Designing a minibinder against the Lj965 prophage protein from Leuconostoc

The most distinctive feature of this site is an arginine on a target strand, with an aspartate and a histidine close by. A binder here meets positive and negative charge almost side by side. The target is the Lj965 prophage protein, and the sequence used may be one domain of it.

Target sequence: MNDFEQYTQDDIDILLASIKNMSSNIPKNIPIFGVEDKNFDLFDKKYLIDYKFSYHRGRIEANRFTILIRFIQHPGHLVRLDVNSGTNHRNPDGSKVGKTHIHFYHSAPEAGINHDKIASPLPKEFANCIDDLTSALETFMNTYVVQEN

Starting binder, 63 residues: RYFSPDTLDGLKILVRMHVNDLDTLEDLEIYAAYARADYEEKPEVLEEFEKLYAEKKAKLEAQ

In silico complex, binder last:
Amino acid sequence: MNDFEQYTQDDIDILLASIKNMSSNIPKNIPIFGVEDKNFDLFDKKYLIDYKFSYHRGRIEANRFTILIRFIQHPGHLVRLDVNSGTNHRNPDGSKVGKTHIHFYHSAPEAGINHDKIASPLPKEFANCIDDLTSALETFMNTYVVQEN
Amino acid sequence: RYFSPDTLDGLKILVRMHVNDLDTLEDLEIYAAYARADYEEKPEVLEEFEKLYAEKKAKLEAQ
Repeated sequence: MNDFEQYTQDDIDILLASIKNMSSNIPKNIPIFGVEDKNFDLFDKKYLIDYKFSYHRGRIEANRFTILIRFIQHPGHLVRLDVNSGTNHRNPDGSKVGKTHIHFYHSAPEAGINHDKIASPLPKEFANCIDDLTSALETFMNTYVVQEN
Repeated sequence: RYFSPDTLDGLKILVRMHVNDLDTLEDLEIYAAYARADYEEKPEVLEEFEKLYAEKKAKLEAQ
């Protein structure tokens, strides 16, 4: 067991941009349709942090999927991209984002609110790549510096 | 084929976060239809989802 660290929001920004090395590689030919449930270990050598890197696509809609990095030692997603999630998202402050949005870890959430509850509109890097899992995955890995072996 | 105990735990966490994102009974029922179809062959994830669904439904009905 390890106690989780208390991150500031500036710390989160640093972690998002830090190199994270995968323990294995993404499959070369991800099918354009069908179930995908993949999970990979990540390690940040600079800050000595372990993560899980995951992508999930259900069998119903090829353009509905989630790509994420989550902490192992404590609750929360560092970043979670939800594409065509089925419902619009309402933040605790009343603001809304669409069915496609991104969650970032927040260092000081309100009591009872998860660190990754708040959703934002997609960063501009994702503007033209969210039609399929492969394109979104490539952009996600480039943006959040997930490096294959 | 990349499925492991860690992957199942990750899916349970994801389902919990997705259910926690829902604000209305209508949205809950929309998500439930997707979850039941998507996790049809993953009984541990479905069991976790159905628990979370019942809890969330009760909370939303109490509002």

That arginine is R80, with D82 and H89 as its neighbours. In the starting binder, D21 on helix 1 forms a salt bridge with R80. Elsewhere on helix 1, D6 pairs with target K52, while L11 and L14 cover H56. Helix 2 reaches the target loops around R59, R64 and T87. No lab measurement stands behind any of this: the structures are computed, and each effect is judged from how a structure prediction model rates the interface. The reference is the best design so far, and each new design is compared with it.

1. Q: D21M + D38Y replaces two binder acids. D21 on helix 1 bridges R80, touches H89 and sits near the like charge of D82; D38 on helix 2 bridges R64 and rests against G58. Can larger, uncharged side chains serve in both places? A: The pair is predicted to destabilize the complex, so the reference stays. The model does not place this variant reliably, so no new contacts can be read. Losing negative charge opposite two arginines is a likely reason, though the two effects cannot be separated.

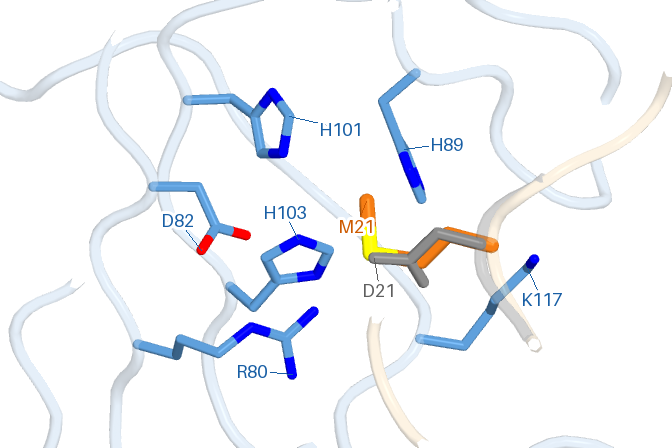
D21M, with the variant laid onto the earlier design's pose, near target R80, D82 and H89. In every panel, a dashed line is a polar contact in that particular model; only those that persist from model to model count as bonds in the text.

2. Q: D23W + D38T changes the loop between the helices and helix 2. D23 makes only slight contact with target R90 and K117, while D38 holds R64 and G58. What do an aromatic ring and a small polar group do here? A: Predicted affinity falls, and the reference is kept. Again the pose is too uncertain to give contacts. Neither new side chain carries the negative charge that suits this basic surface, which may contribute, but the blame cannot be divided.

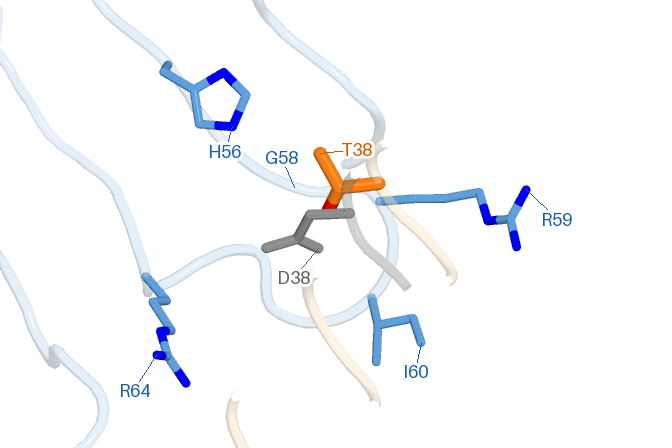
D38T near target G58, R59 and R64.

3. Q: D21I is a single substitution, swapping the acid that bridges R80 for a branched, greasy side chain. Could contact with H89 make up for the charge? A: This design is expected to be a weaker binder, and D21 remains in the reference. No dependable pose shows what I21 would touch. Because nothing else changed, the loss belongs to this position, and the likely reason is that isoleucine cannot pair with R80.

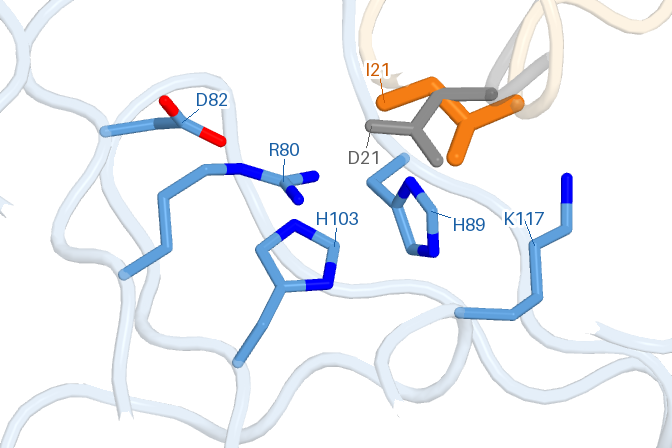
D21I, with the variant laid onto the earlier design's pose, near target R80, D82 and H89.

4. Q: D23G + I30P trims the loop acid, which lies lightly against R90 and K117, and puts proline into helix 2, where I30 touches T87. Proline often disturbs helices; does it matter here? A: The prediction is essentially level with the reference, which is not replaced. Neither G23 nor P30 keeps a steady contact with the target, while the binder's Y34 picks up E61. That new contact may offset what was lost, but the pair leaves this unsettled.

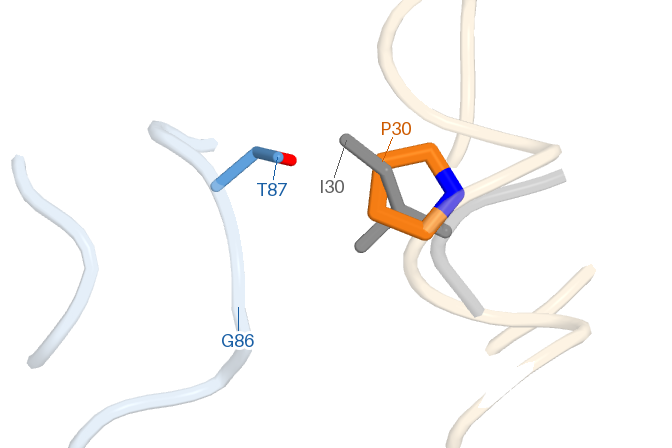
I30P near target G86 and T87.

5. Q: N20K + D21T alters neighbours on helix 1. The backbone of N20 hydrogen-bonds to K117, and D21 bridges R80. Would a lysine beside a small hydroxyl side chain work? A: The complex is predicted to be destabilized, and both substitutions are dropped. The new contacts cannot be read with confidence. Threonine has no charge to offer R80, and K20 adds positive charge near K117; either could be responsible.

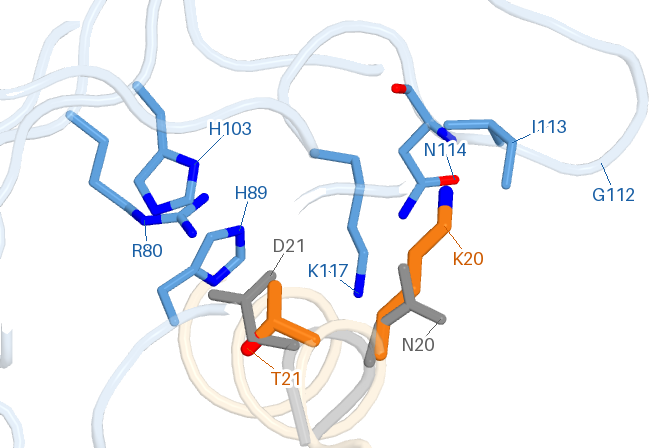
N20K + D21T, with the variant laid onto the earlier design's pose, near target R80, H89 and K117.

6. Q: D6E lengthens an acid near the start of helix 1 by one carbon. D6 touches target K52 and forms a salt bridge with it. Does the same charge on a longer side chain change anything? A: Yes: a large predicted gain, and E6 enters the reference. The contacts do not explain it. E6 itself lies only lightly against N39 and K52, without a clear salt bridge in this pose, while the binder's L14 gains contact with L68.

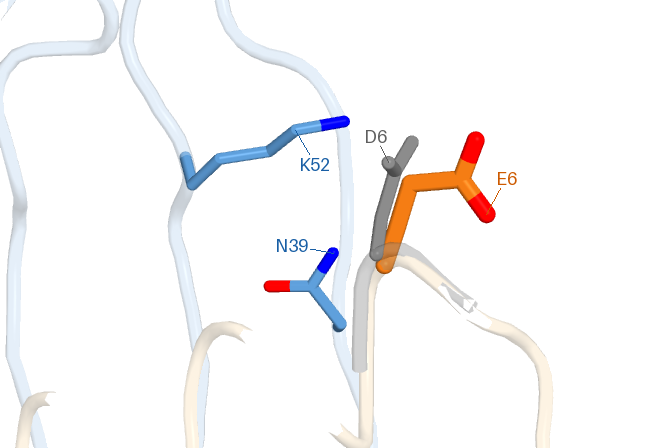
D6E near target N39 and K52.

7. Q: G10E gives a side chain to a bare helix 1 position, where glycine makes only slight contact with R70. What might a long acid find there? A: It is predicted to stabilize the complex further, and E10 joins E6 in the reference. E10 now bridges R70 and lies against N39 and K52, although L14 gives up L68. A negative charge between two basic target residues is a plausible source of the gain.

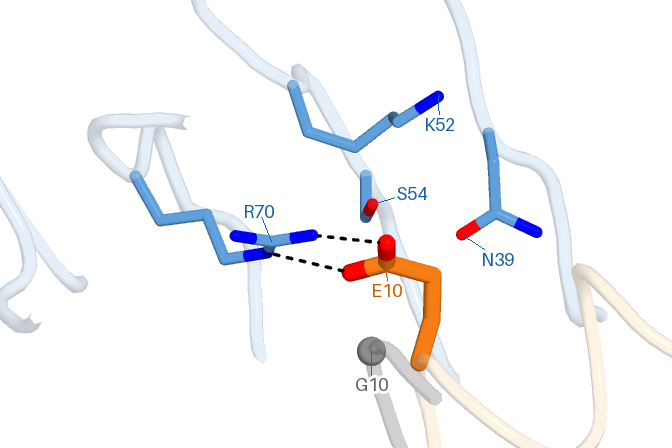
G10E near target N39, K52 and R70.

8. Q: E10N + N20D shortens and neutralizes the new acid, which bridges R70 and touches N39 and K52, and adds charge at position 20, whose backbone bonds to K117. Can hydrogen bonds replace the bridge? A: Predicted affinity falls, so E10 and N20 stay. N10 hydrogen-bonds to N39 and R70, D20 adds one to N114, and Y34 gains I60 and E61. Yet T7 loses its bond to N39, and L14 loses T66. The missing charge opposite R70 may outweigh the additions, though two changes are mixed here.

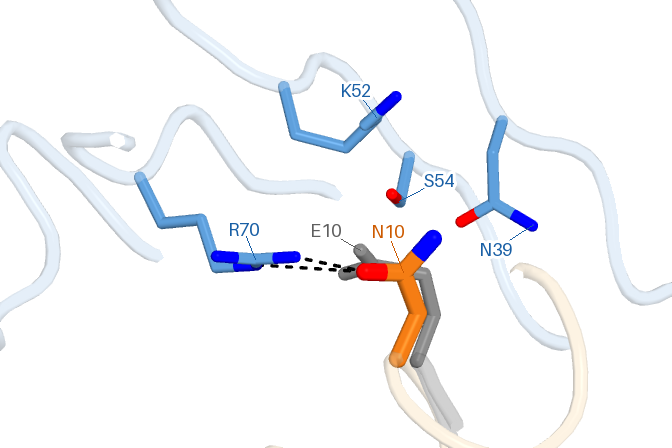
E10N near target N39, K52 and R70.

9. Q: F3W + M17F enlarges two binder side chains. F3, in the loop before helix 1, has no steady target contact; M17, on helix 1, touches H77. Is there room for more aromatic surface? A: A predicted gain follows, and both substitutions are carried forward. W3 now covers V35 and D37, while F17 spans G76, H77 and D116. The backbone of D21 also gains a hydrogen bond to K117. Broader aromatic contact is a reasonable explanation, but the share of each substitution is unknown.

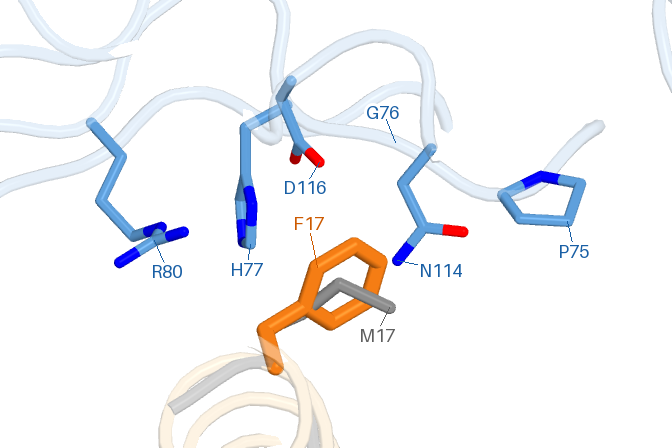
M17F near target G76, H77 and D116.

10. Q: R1V + D21Q swaps a terminal arginine with no steady contact and returns to the acid at R80. D21 also touches H89, and its backbone bonds to K117. Is a polar but neutral glutamine close enough? A: The predicted loss is large, and the reference holds. V1 still finds nothing steady. Q21 hydrogen-bonds to R80 and keeps H89 and the backbone bond, but N20 loses its own backbone bond to K117. Giving up the full charge opposite R80 probably hurts, though R1V may also matter.

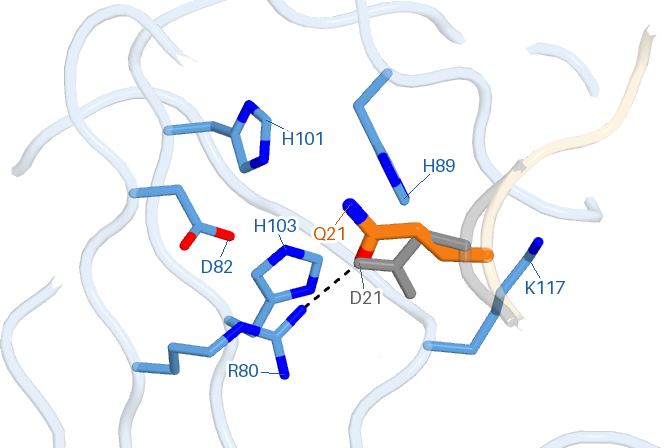
D21Q near target R80, D82 and H89.

11. Q: E6K + D38H removes two acids. In the reference E6 bridges K52, with the like charge of D41 nearby, and D38 bridges R64 beside G58. Might a lysine suit D41 better? A: This design is expected to be a much weaker binder, and neither change is kept. The pose is too unsure to show what K6 or H38 meets. Placing K6 near K52 invites repulsion between like charges, a likely part of the loss, but the separate contributions are not resolved.

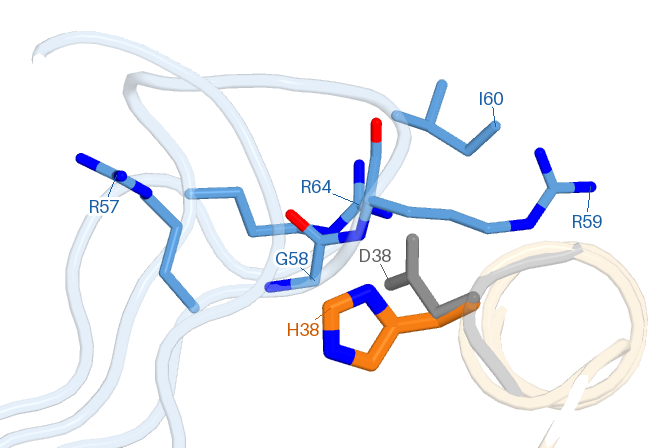
D38H, with the variant laid onto the earlier design's pose, near target G58, R59 and R64.

12. Q: A37T adds a little bulk and a hydroxyl on helix 2. A37 touches I60, and its backbone hydrogen-bonds to R59. Does the larger side chain help or crowd? A: Neither, as far as the model can tell: predicted affinity is about the same, and A37 stays. T37 still meets I60 but loses the backbone bond, while D38 moves off G58 and E40 has less contact with R59. These small losses do not register as a clear change.

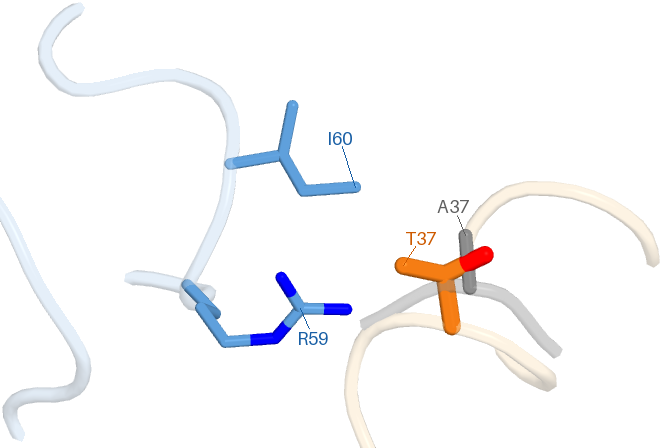
A37T near target R59 and I60.

13. Q: E10D keeps the charge but shortens the side chain that bridges R70 and lies against N39 and K52. Is charge alone enough? A: Apparently not, since the complex is predicted to be destabilized and E10 is retained. D10 still bridges R70 and hydrogen-bonds to N39, but its contact with K52 is gone, and I30 loses G86. The shorter reach is the simplest explanation.

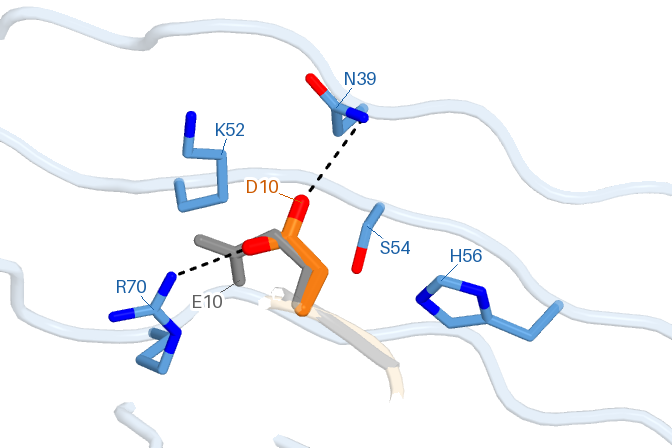
E10D near target N39, K52 and R70.

14. Q: E10W tests the opposite idea at the same position, trading the bridge to R70 for a large aromatic surface. Can size replace charge? A: A steep predicted loss says no, and E10 remains. W10 spreads over D37, N39, S54, Y55 and H56, and contacts appear elsewhere, from F17 to P75, H18 to T66 and Y34 to I60. However, W3 loses V35, L11 loses H56 and I13 loses R70. The bulky ring probably displaces neighbours while leaving R70 without its acid.

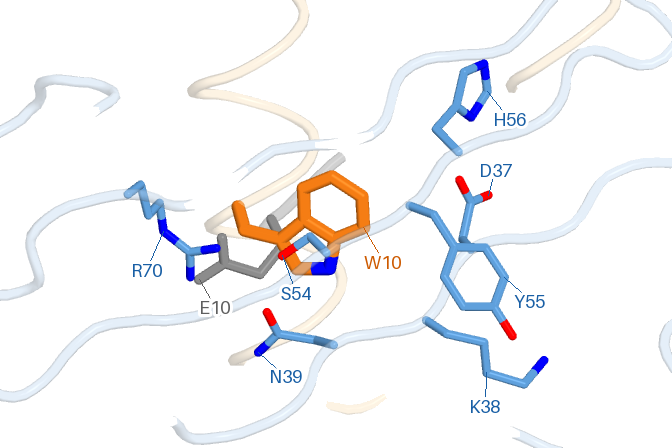
E10W near target D37, N39, H56 and R70.

15. Q: R1F + E6Y places two aromatic rings near the start of the binder. R1 has no steady contact, and E6 bridges K52 close to D41. Would rings grip this edge better? A: Predicted affinity falls sharply, so both original residues stay. F1 settles against K38, but Y6 only grazes N39. The lost salt bridge with K52 is a likely cause, although R1F cannot be cleared.

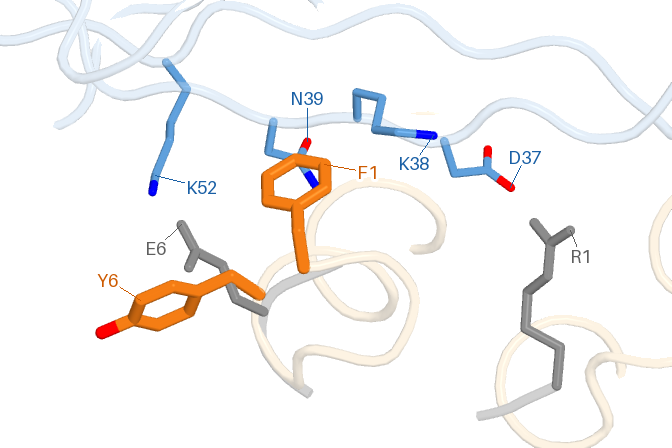
R1F + E6Y, with the old binder laid onto the new pose, near target K38, N39 and K52.

16. Q: K42F changes the loop after helix 2, where K42 forms a salt bridge with D37. Could a greasy ring do better beside V35? A: It is predicted to destabilize the complex strongly, and K42 is kept. F42 does reach V35, but it cannot pair with D37. The lost charge pairing probably costs more than the new contact returns.

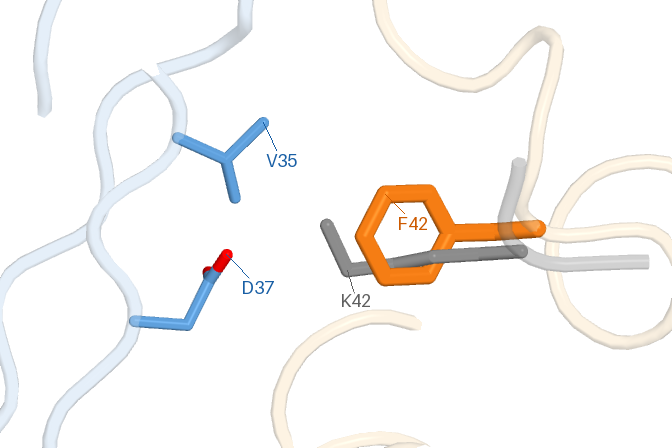
K42F near target V35 and D37.

The best design overall is therefore the starting binder with F3W + D6E + G10E + M17F, and its predicted gain over the start is large.

Final binder: RYWSPETLDELKILVRFHVNDLDTLEDLEIYAAYARADYEEKPEVLEEFEKLYAEKKAKLEAQ

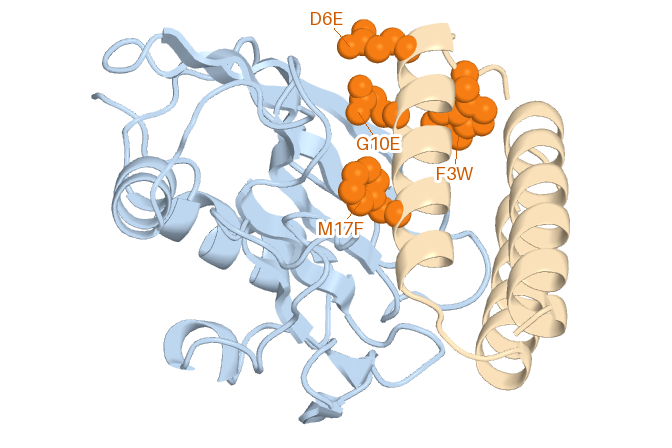
The whole final complex, target in pale blue and binder in pale orange, with the side chains that differ from the start as orange spheres.

What does this target want from a binder? The predictions favor acids placed opposite its basic residues. Position 21 wants aspartate for R80: isoleucine alone weakens the prediction, and methionine, threonine and glutamine each appear in weaker pairs. Position 10 wants glutamate for R70, with both charge and length, since aspartate, asparagine and tryptophan all fare worse there. Position 6 favors glutamate near K52. Aspartate is clearly weaker, for reasons the contacts leave open, while lysine and tyrosine occur only in poor pairs.

Position 38 probably wants its aspartate for R64, but every replacement was tested alongside another change. Position 42 wants a positive charge for D37. Aromatic side chains look useful at positions 3 and 17, where W3 meets V35 and D37 and F17 meets H77, though they were tested only together. Positions 23, 30 and 37 seem more forgiving of the small changes tried. The main thing to avoid is trading a charge that pairs with the target for greasy or aromatic bulk, even when the new side chain finds contacts of its own.